# Tuning a nanobody against type III pantothenate kinase

The target is a bacterial type III pantothenate kinase.

Target sequence: MWLLAADIGNTNITLGLFDLSQTVPCPASGARCPRLAGTWRVRTEIGRTAEEHFGAVRDFLAWCGTDLSGVRAVAMCSVVPPLTVTLAEMAQRFFQVEPLVVTGAMDLGVRNAYRPPEAVGADRLVNAVAALHFYGAPGIIVDFGTATTFDAIAADGTYLGGAIAPGIMTAAEALFQRTAQLPRVALSPPPQAIGQTTPQSIQSGIVFGYVGLVKELVQRFKGELGGDAQVIATGGLAPLIAPMTGVVDAINPDLTLLGLALIWQQQTG

Starting nanobody, numbered sequentially along the chain: EVQLVESGGGLVQAGESLRLSCAASGSLFDYYPIGWYRQPPGKQREGVAAIALSGRTKYAESVKGRFAISKANAKNTVYLQMNSLRPEDTAVYYCKVDGPYVDYWGQGTQVTVSS

This is the structural model for those sequences.
């Protein structure tokens, strides 16, 4: 018996399959979270139909050794409104379930101080729920996704808001696309900060620049939170940047999916 | 493909010191906090100390001020310096990666503190 979770982002849709017969305790809250059995990722394409998304989910289920009859529930969060509609249609037609669509207006078990509260992306709140349960408060979440986002959880568990910066790939691609002479480069640290070649200069500015961006914002957030916040990184480029910052306490690549499972369990249990 | 290997245990007298080492293989050293746990005779396993990716440390109240956790990133190794040992510190000491879905434990090293 399975929960299918979907994180619908601007670049990728990330799917998670949760085993509802098995739970793990969250270290900070003691809440029981369904066990994550597998993940799957597809590119975000607004024009894809409910049938095309079902095909991808069916491939995922087959990969995990199950079929559609085992899926009891669907939960999603989305920053892409047309795909929210399409994936909700998919859940209704092919799984005969009404999906839980997580929004900023819902009672997610975390107080939301964002103004207006509904303006914050649902994924940021979902991350905050997961971070609160697994790591506690106060906390800072750094998500290295399409954007690089920072989110703050106060000591009393309130989601306070955060910061949004360009994503690392977005920034690197902008240099390539918006200049005549700058080449596309692999995202890796160069041997020295002072680049002696154009590729090394670009690598230095992007990689070491984002290390500095993360350190500065985390430091400022900690000052505003009263000091000793735990810092959690997620997103595909976290392994590149987070270890170099010296300020990230752990990397959790599944943070958003875990938050969806916890919210689903709260709403139905 | 991921291993945690403890060393440095042994028999000591009360008031003496020991240093435990945990050598980690693989990339998990770079992702997750690493901690020391212990299982006293006839009791449940309990947390002792942990060190985050950032170097931030945590300690059980019973060992604060006596034990110090540290790491050497170049060696993928975490250390537990245990000072002013007491008979109640007698236990099998385990190294563990502290992360979601991660259940990697070392095999344990025995520490025995005699009166």

All structures and effects here come from a prediction model rather than from measurement, so real binding may differ.

## 1. L28→I, Y31→W and Y101→T

Problem: The binder's L28 has no steady contact, its Y31 rests against target P239 and I251, and its Y101 meets target L36 and L258. What do L28→I, Y31→W and Y101→T do together?

Solution: Predicted binding is about the same, so the starting sequence remains the working design. W31 keeps the old contacts, including a backbone hydrogen bond with target I251, and also reaches P253. The smaller T101 still meets both leucines, while I28 stays uninvolved.

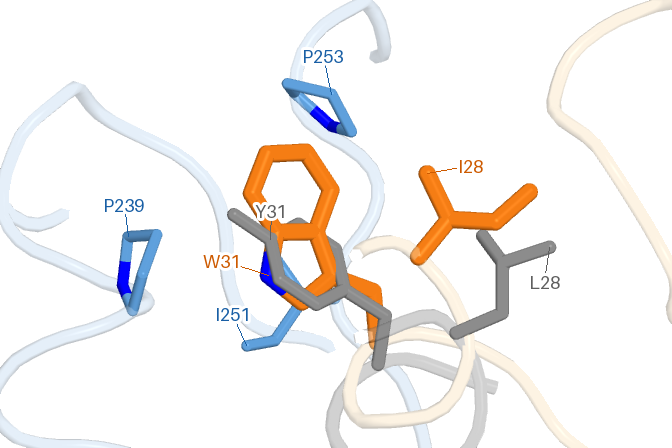
Y31→W and L28→I with target P239, I251 and P253, showing old side chains in gray, new ones in orange and target residues in blue. Dashes in these pictures mark polar contacts in a single prediction; the text counts only contacts that most of the models share.

## 2. R56→L

Problem: In CDR2, binder R56 forms salt bridges with target D228 and D249 and hydrogen bonds to the backbone of D228 and A229, but sits near the target's positive K222. How does R56→L fare?

Solution: The variant is predicted to bind much more weakly and is dropped. The model cannot place it reliably. Leucine offers neither charge nor side-chain hydrogen bonds, a loss that probably outweighs any relief from repulsion.

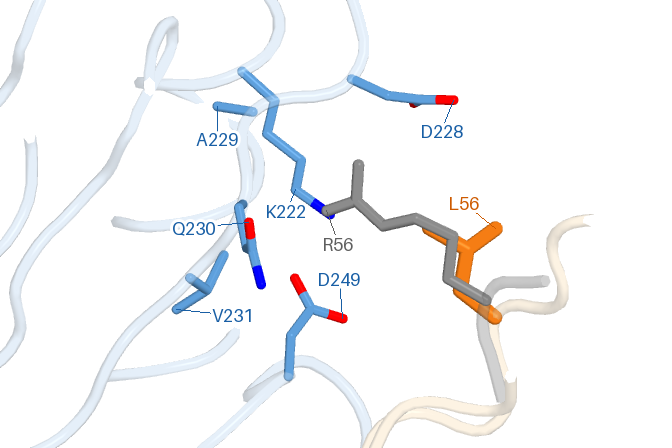
R56→L with target K222, D228, A229 and D249.

## 3. Y31→F, S54→N and R56→G

Problem: Binder Y31 touches target P239 and I251, while binder S54 lies against target V247 and hydrogen bonds to V248 and D249. Binder R56 pairs with target D228 and D249. What follows from Y31→F, S54→N and R56→G?

Solution: The swaps are expected to hurt badly, and none is kept. No dependable binding arrangement emerges. Losing the arginine is a plausible cause, given variant 2, though the other swaps may contribute.

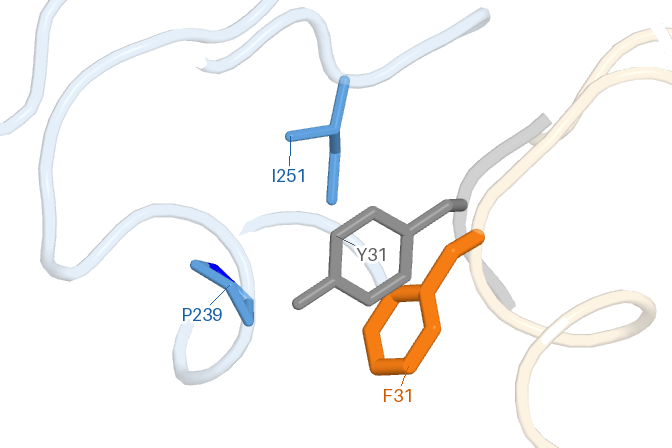
Y31→F with target P239 and I251, the variant overlaid on the working design's pose.

## 4. Y31→W, D98→L and Y101→T

Problem: Binder D98, in CDR3, has no steady target partner. The binder's Y31 meets target P239 and I251, and its Y101 meets target L36 and L258. What happens with Y31→W, D98→L and Y101→T?

Solution: This variant is predicted to bind more tightly and becomes the working design. W31 adds contact with target P253, and T101 keeps both leucines while hydrogen bonding to target D254. L98 makes no steady contact. Comparison with variant 1 suggests that replacing the aspartate helps CDR3 settle, but that swap is not tested alone.

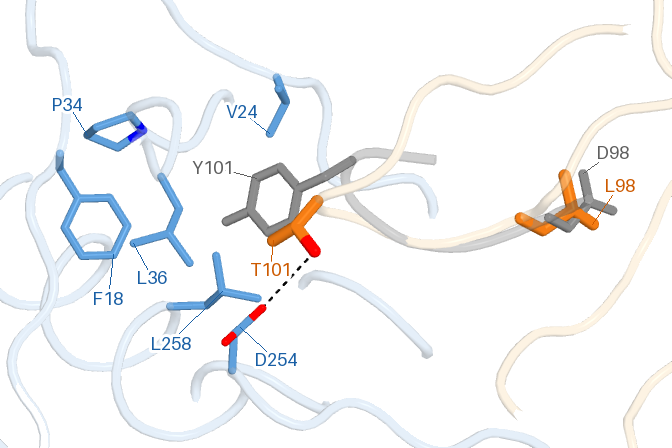
Y101→T and D98→L with target residues including L36, D254 and L258.

## 5. Y32→Q, R56→L and P100→T

Problem: Binder Y32 grazes target I251 and P253, binder R56 bonds with target A229 and D249, and binder P100 nestles against target F134 and L258. How do Y32→Q, R56→L and P100→T play out?

Solution: Much weaker binding is predicted, so the working design stands. The variant's placement is too uncertain to read contacts from. R56→L is damaging alone in variant 2, so this result says little about the other swaps.

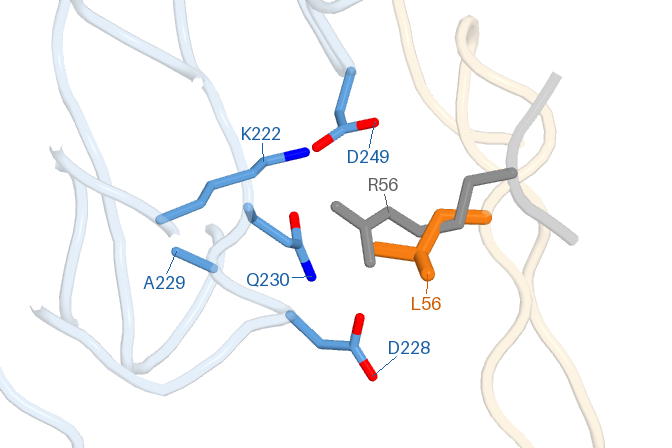
R56→L with target K222, D228, A229, Q230 and D249.

## 6. V102→Y

Problem: Binder V102, in CDR3, makes no lasting contact with the target. What does the larger ring of V102→Y do?

Solution: The swap is expected to hurt and is set aside. Y102 finds no partner either, and neighboring T101 loses its packing and hydrogen bond with target D254. The added bulk may shift the loop.

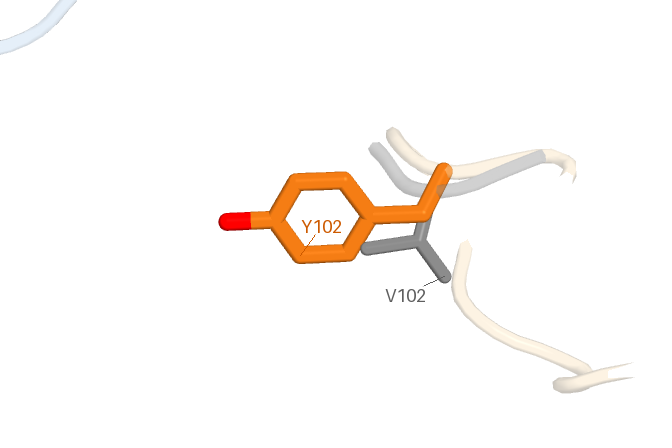
V102→Y, with no target residue near enough to draw.

## 7. D30→N

Problem: In CDR1, binder D30 only brushes target P243 and I251. Does removing its charge with D30→N matter?

Solution: Predicted binding is essentially unchanged, and D30 stays. Asparagine makes the same glancing contacts, suggesting that the charge matters little beside these nonpolar residues.

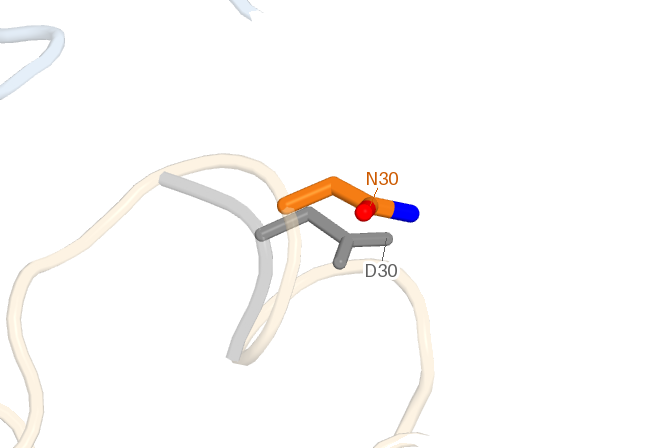
D30→N, with no target residue close enough to show.

## 8. Y32→G

Problem: Binder Y32 makes only light contact with target I251 and P253. What happens when Y32→G removes its side chain?

Solution: The nanobody is predicted to bind far more weakly, so the tyrosine is retained. G32 skims target D249, A250 and I251, while binder T101 loses contact with target L258. The ring may support the binding loops from within, or glycine may make CDR1 too flexible.

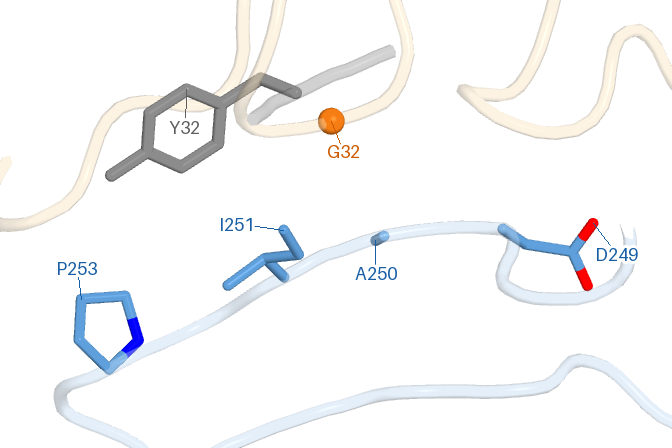
Y32→G with target D249, A250, I251 and P253.

## 9. L53→F, P100→V and T101→S

Problem: Binder L53 lies against target V248, D249 and I251, sharing a backbone hydrogen bond with D249. Binder P100 meets target F134 and L258, and binder T101 meets target L36, D254 and L258. What comes of L53→F, P100→V and T101→S?

Solution: The combination is expected to hurt greatly and is discarded. The model finds no trustworthy fit. Phenylalanine may crowd its site, valine may loosen the loop and serine may lose packing, but these effects cannot be separated.

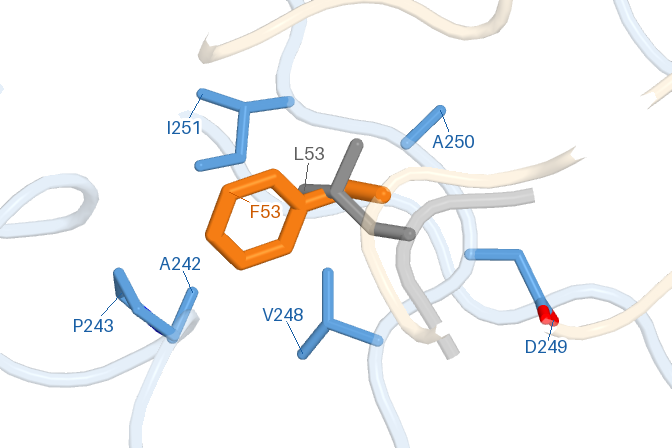
L53→F with target residues including V248, D249 and I251.

## 10. L28→I

Problem: Binder L28 has no consistent contact with the target. What does L28→I do by itself?

Solution: No real change in binding is expected, and L28 remains. The similarly hydrophobic isoleucine also stays off the interface. It therefore seems unlikely to mask a gain in variant 1, which indirectly supports a role for D98→L in variant 4.

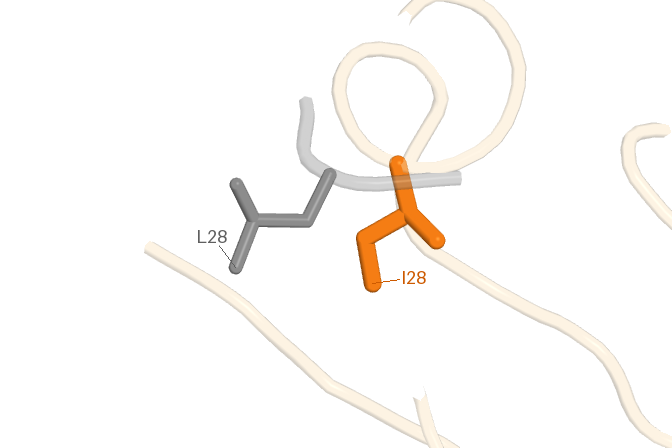
L28→I, with no target residue within drawing range.

## 11. P100→G

Problem: Binder P100 presses against F134 and L258, both in target helices. How does the design respond to P100→G?

Solution: It is predicted to bind much more weakly, so proline stays. The complex cannot be modelled with confidence. Glycine probably costs both the ring's nonpolar contact surface and its restraint on the CDR3 backbone.

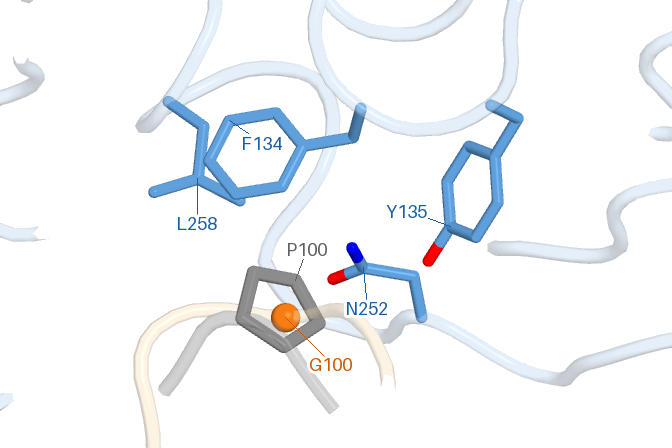
P100→G with target F134, Y135, N252 and L258.

## 12. A52→N

Problem: Binder A52 sits against target D249. What is the effect of the larger, polar side chain in A52→N?

Solution: The swap is expected to hurt severely and is not kept. No reliable pose results. Although asparagine can hydrogen bond to aspartate, there may be no room here, since binder L53, S54 and R56 also gather around target D249.

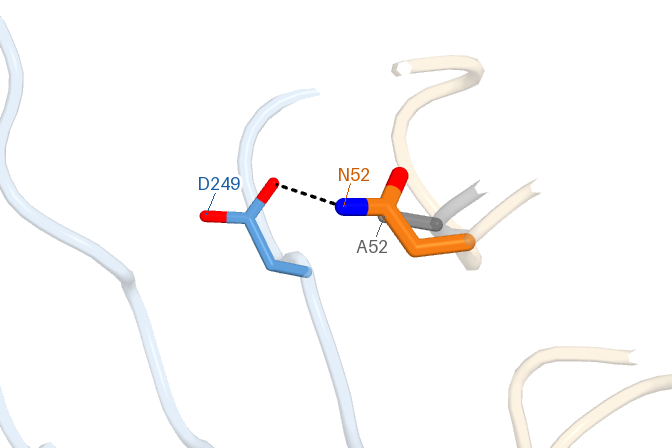
A52→N with target D249.

## 13. G99→S

Problem: Binder G99, just before the CDR3 proline, has no steady target contact. What does G99→S change?

Solution: Tighter binding is predicted, and the swap joins the working design. S99 has no steady partner either, but binder R56 regains a hydrogen bond to the backbone of target D228. Serine may stiffen CDR3 and adjust how the nanobody sits, though local contacts do not explain the gain.

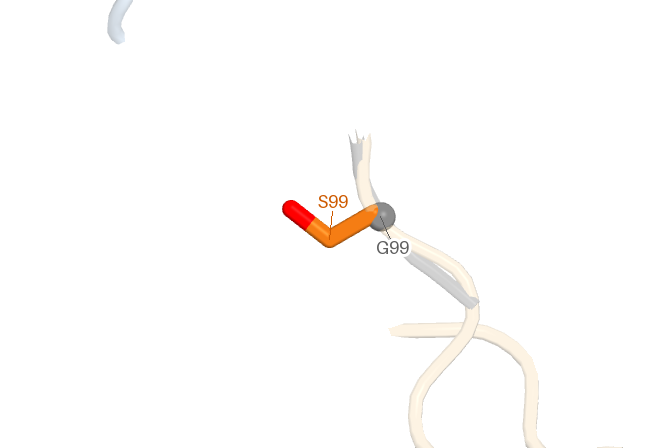
G99→S, with no target residue near enough to appear.

## 14. D30→E, R56→K and T101→S

Problem: Binder D30 grazes target P243 and I251, binder R56 bonds with target D228, A229 and D249, and binder T101 contacts target L36, D254 and L258. How do D30→E, R56→K and T101→S fare?

Solution: The variant is predicted to bind far more weakly, leaving the working design unchanged. E30 keeps the light contacts. K56 retains the salt bridges, but loses the hydrogen bond to target D228's backbone and lies near target K222. S101 still hydrogen bonds to target D254 but loses its packing. Preserving charge and hydroxyl groups is apparently not enough, though no single swap can be blamed.

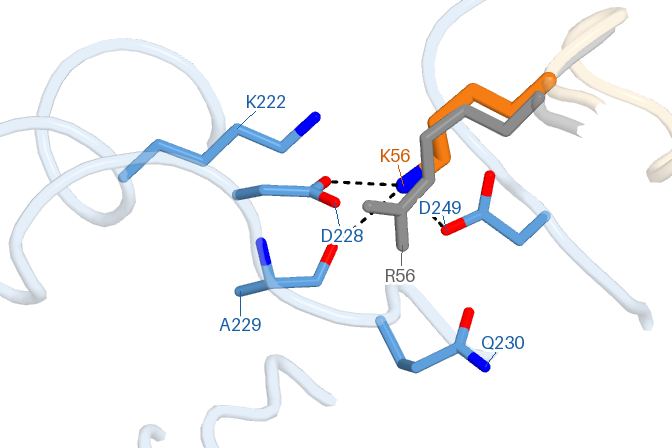
R56→K with target K222, D228, A229 and D249.

## What this target wants

The best design is variant 13, carrying Y31→W, D98→L, G99→S and Y101→T. It is predicted to bind much more tightly than the start, with moderate confidence in the modelled interface.

Final sequence: EVQLVESGGGLVQAGESLRLSCAASGSLFDWYPIGWYRQPPGKQREGVAAIALSGRTKYAESVKGRFAISKANAKNTVYLQMNSLRPEDTAVYYCKVLSPTVDYWGQGTQVTVSS

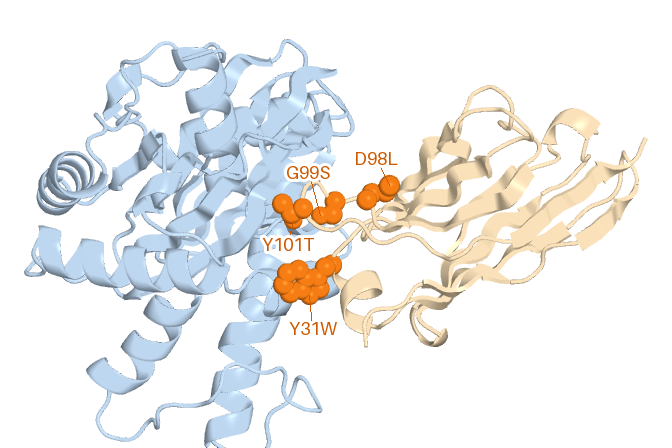
The final complex, with the target in pale blue, the binder in pale orange and side chains that differ from the start as orange spheres.

The predictions favor a CDR2 fitted closely around target D249. That means a small A52, a hydrophobic L53, a hydrogen-bonding S54 and an arginine at 56 that engages target D228, D249 and the nearby backbone. In CDR1, binder P33 meets target A250, while an aromatic residue at 31 covers target P239 and pairs its backbone with I251. Tryptophan there also reaches P253.

In CDR3, they favor proline at 100 against target F134 and L258, and threonine at 101, which combines packing against target L36 and L258 with a hydrogen bond to D254. Binder Y32, S99 and possibly L98 seem to help indirectly, perhaps by shaping the loops, whereas positions 28 and 30 tolerate the mild swaps tested alone.

The predictions argue against replacing binder R56, putting asparagine at 52, introducing glycine at 32 or 100, or adding a bulky tyrosine at 102.